User: A histidine sits between two cysteines in a loop of my target, a CENP-V/GFA domain-containing protein. What suits the surface around it?

Target sequence: MVEDAATSPAPASPSPPPEPQPALVTHRGACHCGDVTFAFEAPRDLVAIDCNCSICRMKKNTHTIVPQARFRLLSGADALTTYTFNTHRAQHLFCRRCGVQPFYVPRSNPDGYAVTVACIDPTTLGRVTVDTFDGENWERAYAASDIAKYSQAD

Starting minibinder, 80 residues: GYEMTRDQMREFRKFLREMDLLMEKVERDRGGPIPDEDFEFYFRARFRRFADENGISPADAREAAKREFRKFRRAFRAAR

Structure prediction before any mutation:
């Protein structure tokens, strides 16, 4: 067919090709005192989240979400203390010695970990893109976002 | 490179015994060797605390940690 645009609507612009999946690297991190150490697989360029809910505003942690299958605790399971509140879904984990939260289990991703970017050894980091999450209006923000996919390992 | 004092070496031997026990347990529980990069990261993170507690500067600690990890890894692997 001479693609006769005069008799049909112009073809929609082609969708861009899917972006290639970035190669995974091993990131490693620790709390400040070193009692808690961990590793996880993720691209060098990370998407991180700033949440404005009450505890995240107080913690001031920027975090990247990874599937639990790509995360390993290297040391310090017995050094972590857990705080929960409200619905008790999020498990906020802190080093009992230095008080730093190296990672936690977020409400949005019970099958993942939210890793504190400032605890990651920067030698493996590329670009960190920070997205906001309106956790003050959690149910609406969750419904409008793709945040749940960050903990899917495929 | 940085040379430890006699008192620092005494504390460092305690640190090495603790590391040996921890890593032996980790490898036993997983049924095989921990990847060397994970091993080094864990060693260096705990060595930083050892250095701070024993008055070793961060710069000296970074230099010493690399050297001391290589010695520790060699001995740990040889014993297995």
């Amino acid at each position: 067919m001479v693609e006769d645009a005069a008799t049909s609507p112009a073809p929609a612009s082609p969708s861009p090709p899917p972006e290639p999946q970035p190669a995974l690297v091993t990131h490693r991190g620790a709390c400040h005192c070193g009692d808690v150490t961990f590793a996880f697989e993720a691209p060098r360029d990370l998407v991180a989240i700033d949440c404005n809910c009450s505890i995240c505003r107080m913690k001031k942690n920027t975090h990247t979400i990874v599937p639990q299958a790509r995360f390993r605790l290297l040391s310090g399971a017995d050094a972590l203390t857990t705080y929960t509140f409200n619905t008790h879904r999020a498990q906020h984990l802190f080093c009992r010695r230095c008080g730093v939260q190296p990672f936690y289990v977020p409400r949005s991703n019970p099958d993942g970990y939210a890793v504190t970017v400032a605890c990651i050894d920067p030698t493996t980091l590329g670009r960190v893109t920070v997205d906001t999450f309106d956790g003050e209006n959690w149910e609406r923000a969750y419904a409008a976002s793709d945040i749940a996919k960050y903990s899917q390992a495929d | 490179g940085y040379e430890m004092t006699r008192d620092q070496m005494r504390e460092f031997r305690k640190f090495l015994r603790e590391m040996d026990l921890l890593m032996e347990k980790v490898e036993r529980d997983r049924g095989g060797p921990i990847p060397d990069e994970d091993f080094e990261f864990y060693f260096r993170a705990r060595f930083r605390r050892f250095a701070d507690e024993n008055g070793i500067s961060p710069a000296d600690a970074r230099e010493a940690a690399k050297r001391e990890f290589r010695k520790f890894r060699r001995a740990f692997r040889a014993a297995r």

Model: That histidine is the target's His32, and the surrounding surface is mostly loops and strands. Every structure and binding outcome here is a prediction, with no experimental measurement behind it. Each variant is built on the best design so far, the incumbent.

User: Can you tell me whether binding gets worse or better with D38L and R49Q? Binder Asp38 and Arg49 lie in helix 2, with no assignable contacts because the starting design cannot be placed reliably on the target.

Model: Worse, the prediction says. The variant cannot be placed reliably either, so contacts offer no explanation. The starting design stays.

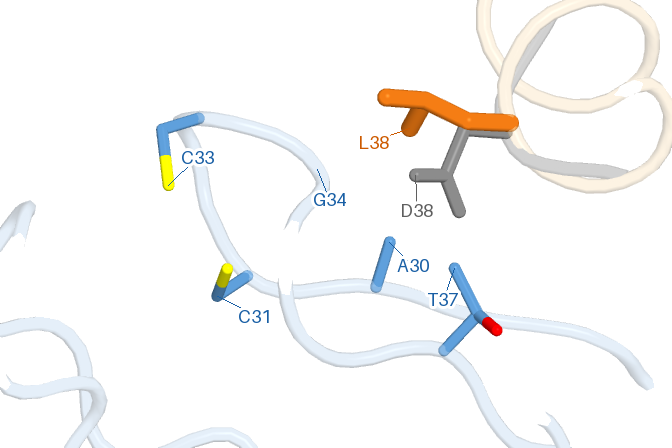
D38L near target Ala30, Cys33 and Thr37, with the old binder laid onto the new pose, the old side chain gray, the new one orange and target residues blue. Throughout, dashed lines are the polar contacts of just the one model drawn; the discussion ignores those that don't recur across predictions.

User: Are E27D in helix 1 and A45Q in helix 2 likely to strengthen binding? Binder Glu27 and Ala45 likewise have no defined partners.

Model: Yes, binding is predicted to improve, and this becomes the incumbent. The binder now has a definite placement, with Gln45 against target Ala30 and Thr37, while Asp27 makes no lasting contact. Glutamine's longer reach may help, though the substitutions are not separated.

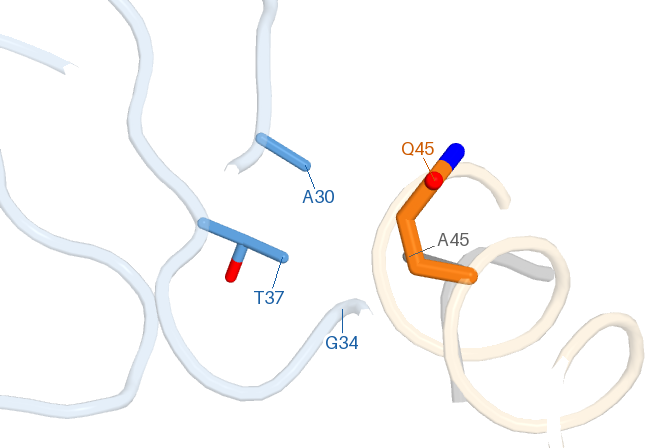
A45Q with target Ala30, Gly34 and Thr37.

User: Do Y42Q and R48H strengthen binding? In helix 2, Tyr42 rests on target Thr37 and Ser75, and Arg48 hydrogen-bonds to the backbone of target His32.

Model: No, predicted binding gets weaker, and neither is kept. The placement becomes uncertain again. Losing the aromatic surface, arginine's reach to the loop, or both could be responsible.

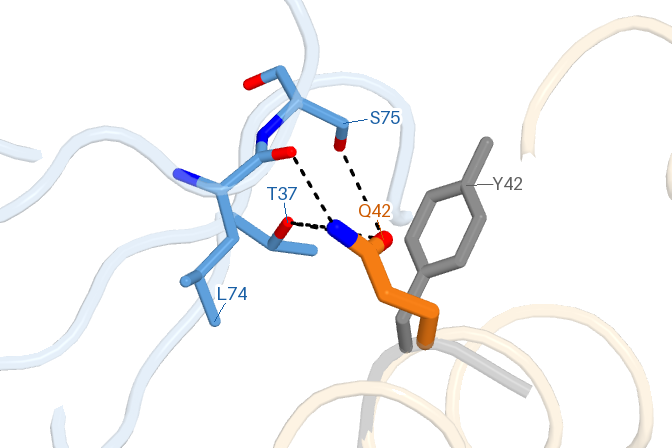
Y42Q with target Thr37, Leu74 and Ser75.

User: Assess whether Y42I alone, replacing that same tyrosine beside target Thr37 and Ser75, damages binding.

Model: It doesn't; predicted binding improves greatly, making this the incumbent. Ile42 settles against target Leu74, and binder Arg46 gains a hydrogen bond to the backbone of target Gly34. A compact hydrophobic side chain probably suits the leucine and lets the helix seat better than bulky tyrosine does.

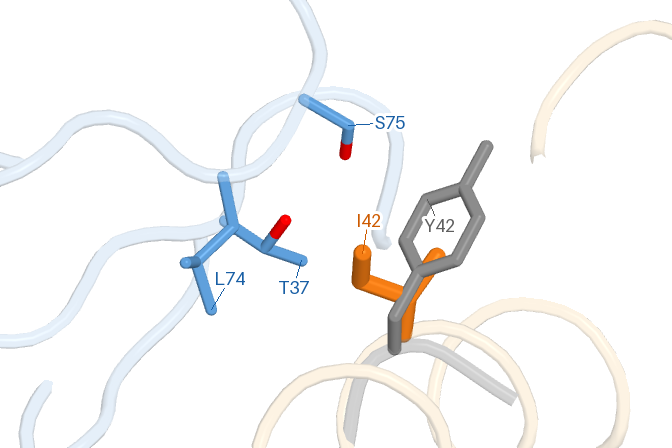
Y42I with target Thr37, Leu74 and Ser75.

User: Is binding gained or reduced with E37A? Glu37, in helix 2, only grazes target Arg28.

Model: Neither; the prediction is essentially unchanged, and the incumbent stays. Ala37 grazes the same arginine, suggesting that the glutamate's charge contributes little.

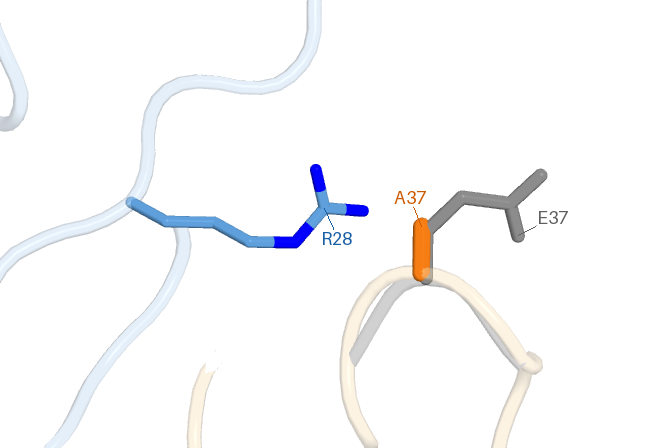
E37A with target Arg28.

User: Does binding get worse or better when R10A and V26I, both in helix 1, accompany E37A? Arg10 has no stable partner, while Val26 brushes target Leu74 and Ser75.

Model: Most likely neither, by the prediction, so none is kept. Ala10 stays free of the target, and Ile26 and Ala37 remain marginal contacts, apparently too peripheral to matter.

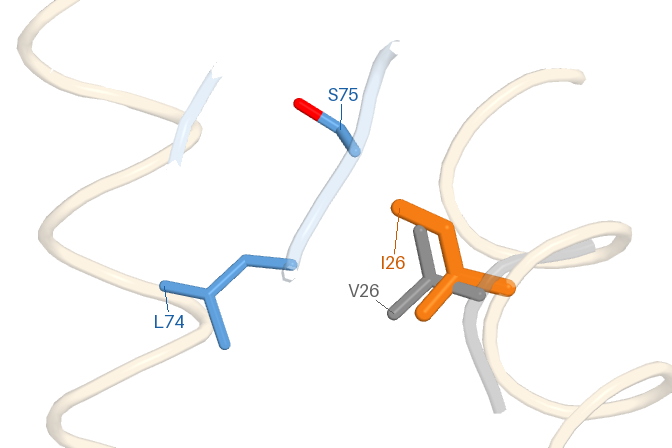
V26I with target Leu74 and Ser75.

User: Are R17A and D27E in helix 1, with P58S in helix 3, likely to strengthen binding? None of the old residues holds a target contact.

Model: No, they are predicted to be neutral, and the incumbent stands. The new residues hold none either. Binder Glu37 gains a salt bridge to target Arg28, and binder Arg46 a hydrogen bond to the backbone of target Asp35, without evident benefit.

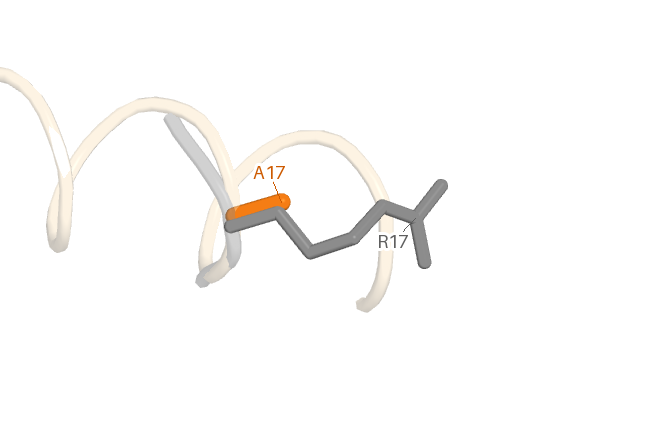
R17A, with no target residue close enough to draw.

User: Do R17P, E37A and F39M together strengthen binding? Arg17 and helix 2's Phe39 lack steady partners, and Glu37 skims target Arg28.

Model: Yes, they strengthen predicted binding, and all three enter the incumbent. Pro17 and Met39 make no lasting target contact and Ala37 still skims the arginine, but binder Arg44 gains a salt bridge with target Asp121. Proline can bend a helix and methionine may alter internal packing, so the effect could be indirect. E37A alone is neutral, and no single substitution can take the credit.

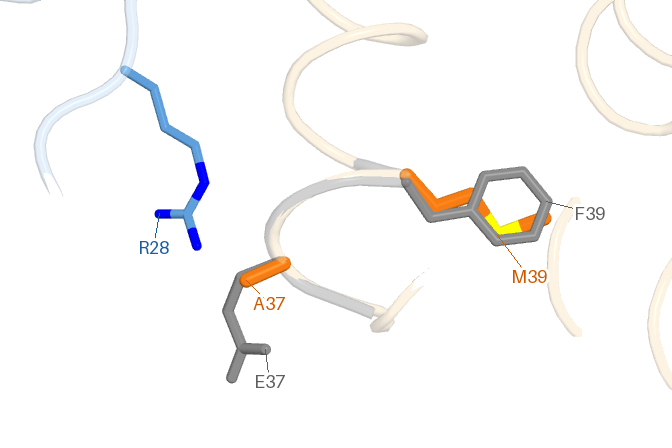
E37A and F39M with target Arg28.

User: Assess whether F41V, Q45V and A65V damage binding. Helix 2's Phe41 lies across target Arg28, Gly29, Ala30, Thr37 and Asp121. Gln45 meets target Ala30 and Thr37, and helix 3's Ala65 has no regular partner.

Model: They do; predicted binding suffers badly, and they are dropped. Val41 reaches only target Arg28 and Thr37, Val45 meets target Ala30 and Gly34, and Val65 stays uninvolved. Binder Ile42 picks up target Thr37, but the Arg44 bridge disappears. Valine probably cannot cover the strand as a ring does, and three valines, being poor helix formers, may also unsettle the fold.

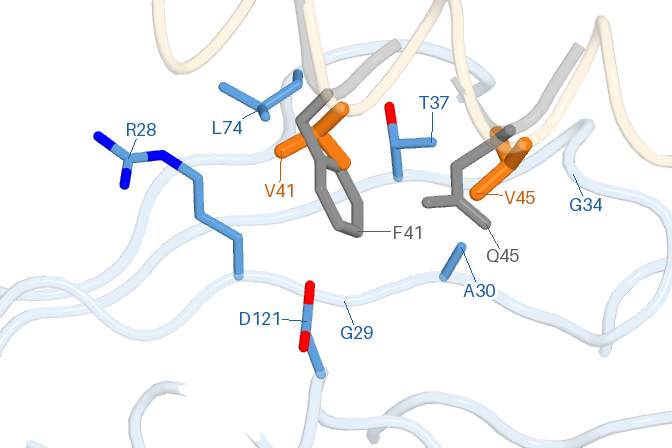
F41V and Q45V with target Arg28, Gly29, Ala30, Gly34 and Thr37.

User: Is binding gained or reduced with A37V and D38E? Ala37 hardly reaches target Arg28, whereas Asp38 forms salt bridges with target Arg28 and Arg72 and leans on Leu74.

Model: Reduced, in the prediction, so the incumbent stays. Val37 now rests against target Arg28. Glu38 keeps target Arg72 and Leu74 but loses the Arg28 bridge, and binder Phe41 slips off target Ala30. The longer acid may fit poorly between the arginines, though this pair doesn't isolate it.

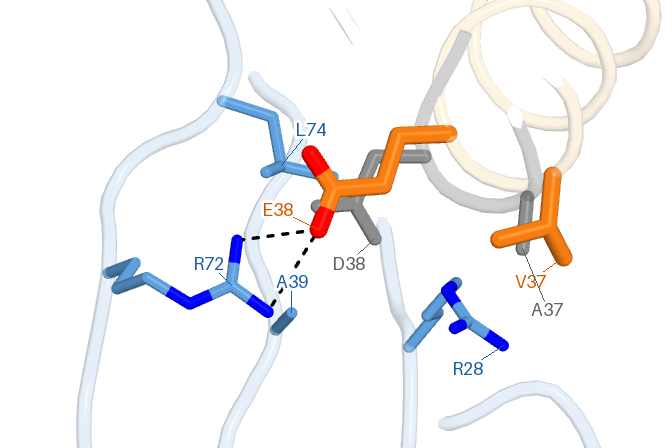
D38E and A37V with target Arg28, Arg72 and Leu74.

User: Does binding get worse or better with R48T and R49W? Arg48 bonds to the backbone of target His32. Arg49 lies against target Cys33, hydrogen-bonds to its backbone and pairs with target Asp35, though near the like charge of target Arg97.

Model: Much worse, the prediction says, and both are discarded. Thr48 loses touch with the target, while Trp49 lies against target Cys33 and Arg97 without the polar bonds. This loop's backbone and aspartate seem to favor long, positive hydrogen-bond donors over bulk, although each arginine's share is unresolved.

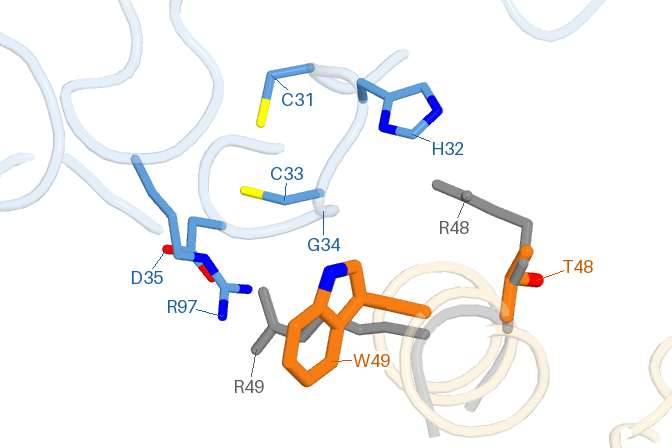
R49W and R48T with target His32, Cys33, Asp35 and Arg97.

User: Are A37D and F41H likely to strengthen binding? Ala37 is at the fringe of target Arg28, and Phe41 covers the patch around target Gly29.

Model: No, the predicted effect is neutral, and the incumbent remains. Asp37 stays peripheral. His41 retains target Arg28, Gly29 and Thr37 and hydrogen-bonds to the Gly29 backbone, while binder Arg44 loses its bridge. Glycine leaves the strand exposed, so another flat ring plausibly fits, with the new bond perhaps offsetting lost packing.

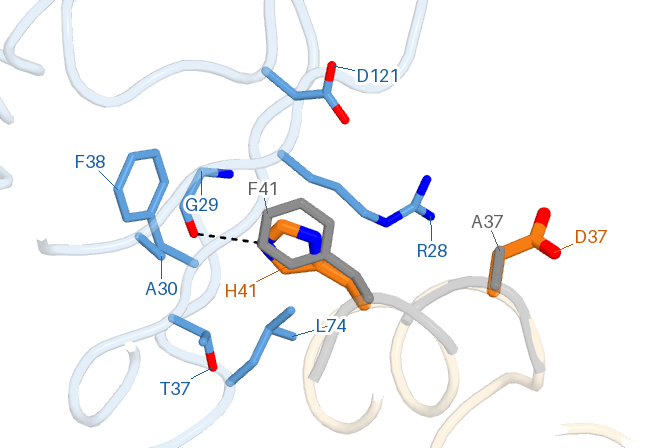
F41H and A37D with target Arg28, Gly29, Ala30 and Thr37.

User: Do D38Y, F41D and R49K strengthen binding? Asp38 bridges target Arg28 and Arg72, Phe41 covers the target's Gly29 patch, and Arg49 holds target Cys33 and Asp35.

Model: No, predicted binding gets far weaker, and nothing carries forward. The variant has no trustworthy placement, so its contacts are unknown. Disturbing three anchoring positions at once is a plausible cause, but their effects cannot be separated.

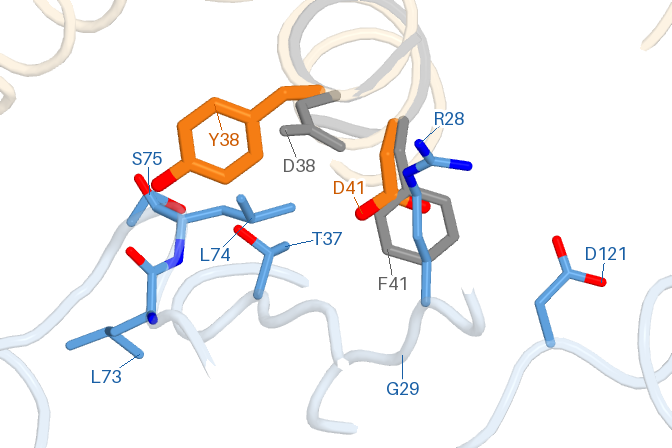
F41D and D38Y, with the variant laid onto the earlier design's pose, near target Arg28, Gly29, Leu74 and Asp121.

User: Assess whether R44E damages binding. Arg44, in helix 2, forms the salt bridge with target Asp121.

Model: It doesn't; predicted binding is stable, and the incumbent is retained. Glu44 has no steady partner. Since even charge reversal is tolerated, the bridge probably adds little, as is common for ion pairs exposed to water.

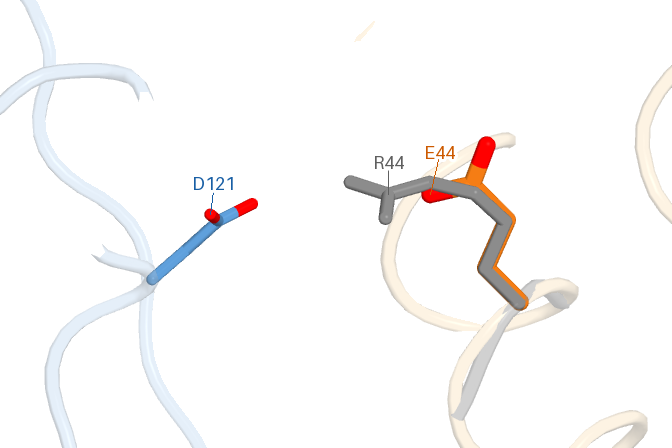
R44E with target Asp121.

User: Is binding gained or reduced with L22F and A37S? Helix 1's Leu22 just brushes target Ser75, as Ala37 does target Arg28.

Model: Reduced, as modelled, so neither is kept. Phe22 presses on target Ser75, and Ser37 hydrogen-bonds to target Arg28. Binder Lys25 pairs with target Asp78 and binder Ile42 meets target Thr37, but binder Arg46 loses its bond to target Gly34. The added contacts may come at the cost of a good fit against the loop.

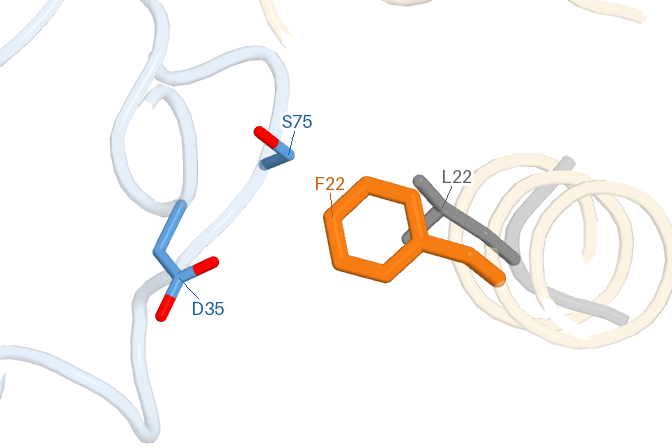
L22F with target Asp35 and Ser75.

User: Can you tell me whether binding gets worse or better with F41E and E53G? Phe41 covers the target's Gly29 patch, and Glu53, further along helix 2, grazes target Arg97.

Model: Far worse, by the prediction, and the incumbent stands. Glu41 touches target Arg28 and Leu74 and brings its negative charge near target Asp121. Gly53 has no lasting contact, and binder Arg46 loses its bond to target Gly34. Lost ring packing and repulsion are likely causes, though glycine may also loosen the helix.

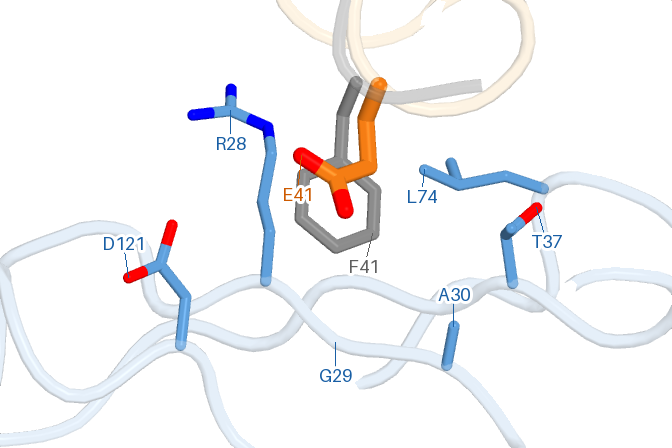
F41E with target Arg28, Gly29, Leu74 and Asp121.

User: Is D38E by itself likely to strengthen binding? Asp38 pairs with target Arg28 and Arg72 and touches Leu74.

Model: No, it is predicted to weaken binding sharply, so Asp38 stays. Glu38 again keeps target Arg72 and Leu74 but loses Arg28, while binder Ile42 gains target Thr37. The charge is identical, so side-chain length probably decides whether both arginines are engaged. The milder loss alongside A37V hints that valine partly compensates there.

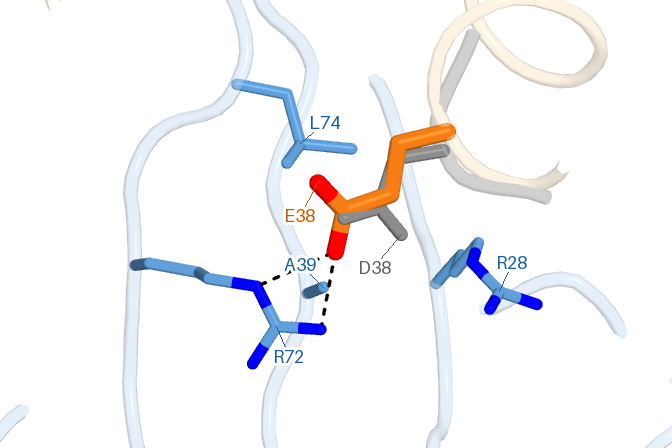
D38E with target Arg28, Ala39, Arg72 and Leu74.

User: Does R44H, replacing the arginine paired with target Asp121, strengthen binding?

Model: No, predicted binding stays about the same, and it is not adopted. His44 makes no persistent contact, further suggesting that this bridge is dispensable.

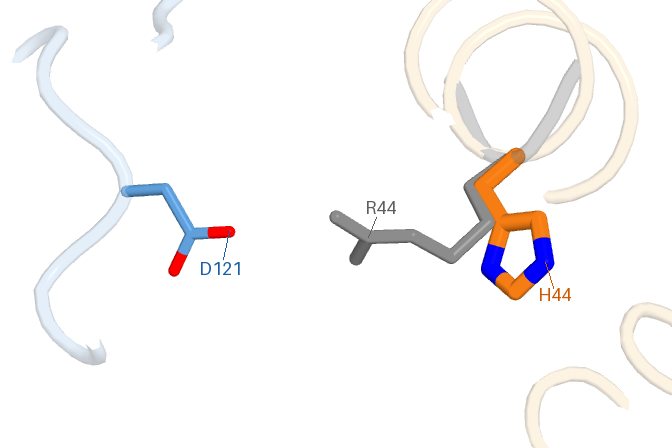
R44H with target Asp121.

User: Assess whether P58S alone damages binding. Pro58, in helix 3, has no stable target contact.

Model: It doesn't; computed binding holds steady, and the incumbent is unchanged. Ser58 also finds no partner, presumably because it lies away from the interface.

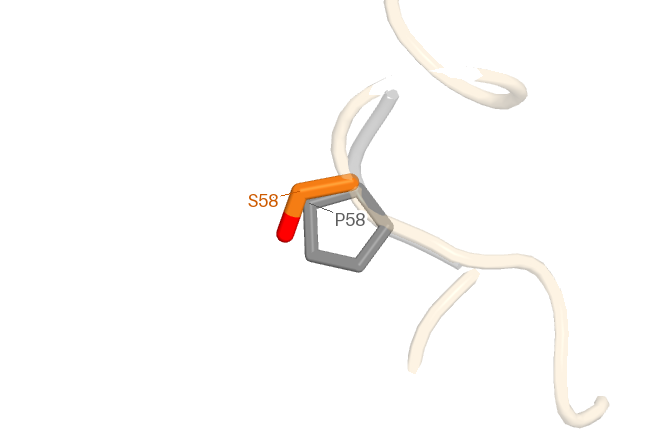
P58S, with no target residue close enough to draw.

User: Which design comes out best overall, and what does this target want?

Model: The best carries R17P, E27D, E37A, F39M, Y42I and A45Q. It has a confidently modelled interface and is predicted to bind far better than the start.

Final sequence: GYEMTRDQMREFRKFLPEMDLLMEKVDRDRGGPIPDADMEFIFRQRFRRFADENGISPADAREAAKREFRKFRRAFRAAR

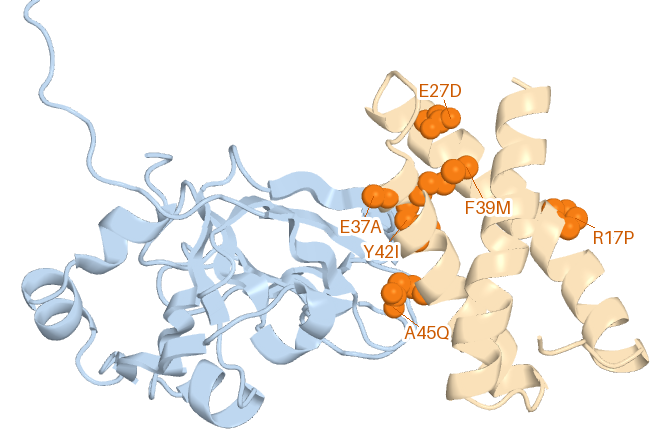
The whole final complex, with the target pale blue, the binder pale orange and side chains that differ from the start as orange spheres.

The predictions favor an interface carried by binder helix 2. At one end, position 38 needs a short acid, aspartate, to pair with both Arg28 and Arg72 of the target. In the middle, they favor a flat ring at 41, phenylalanine or possibly histidine, over the target's Gly29 patch, and compact, hydrophobic isoleucine at 42 against target Leu74. Glutamine at 45 fits against target Ala30 and Thr37. Further along, arginines at 46, 48 and 49 donate hydrogen bonds to the target backbone from His32 to Gly34, with 46 and 49 also pairing with target Asp35.

The evidence is cleanest at 38 and 42, where single substitutions isolate the effect. Positions 41, 45, 48 and 49 change only in combinations, and the case for 46 rests on modelled contacts alone. Positions 44 and 58 appear tolerant, and 37 accepts glutamate or alanine.

The predictions argue against lengthening the acid at 38, putting valine or an acid at 41, giving up the arginines at 48 and 49, and adding peripheral contacts at the expense of the hydrogen bonds to the target's loop.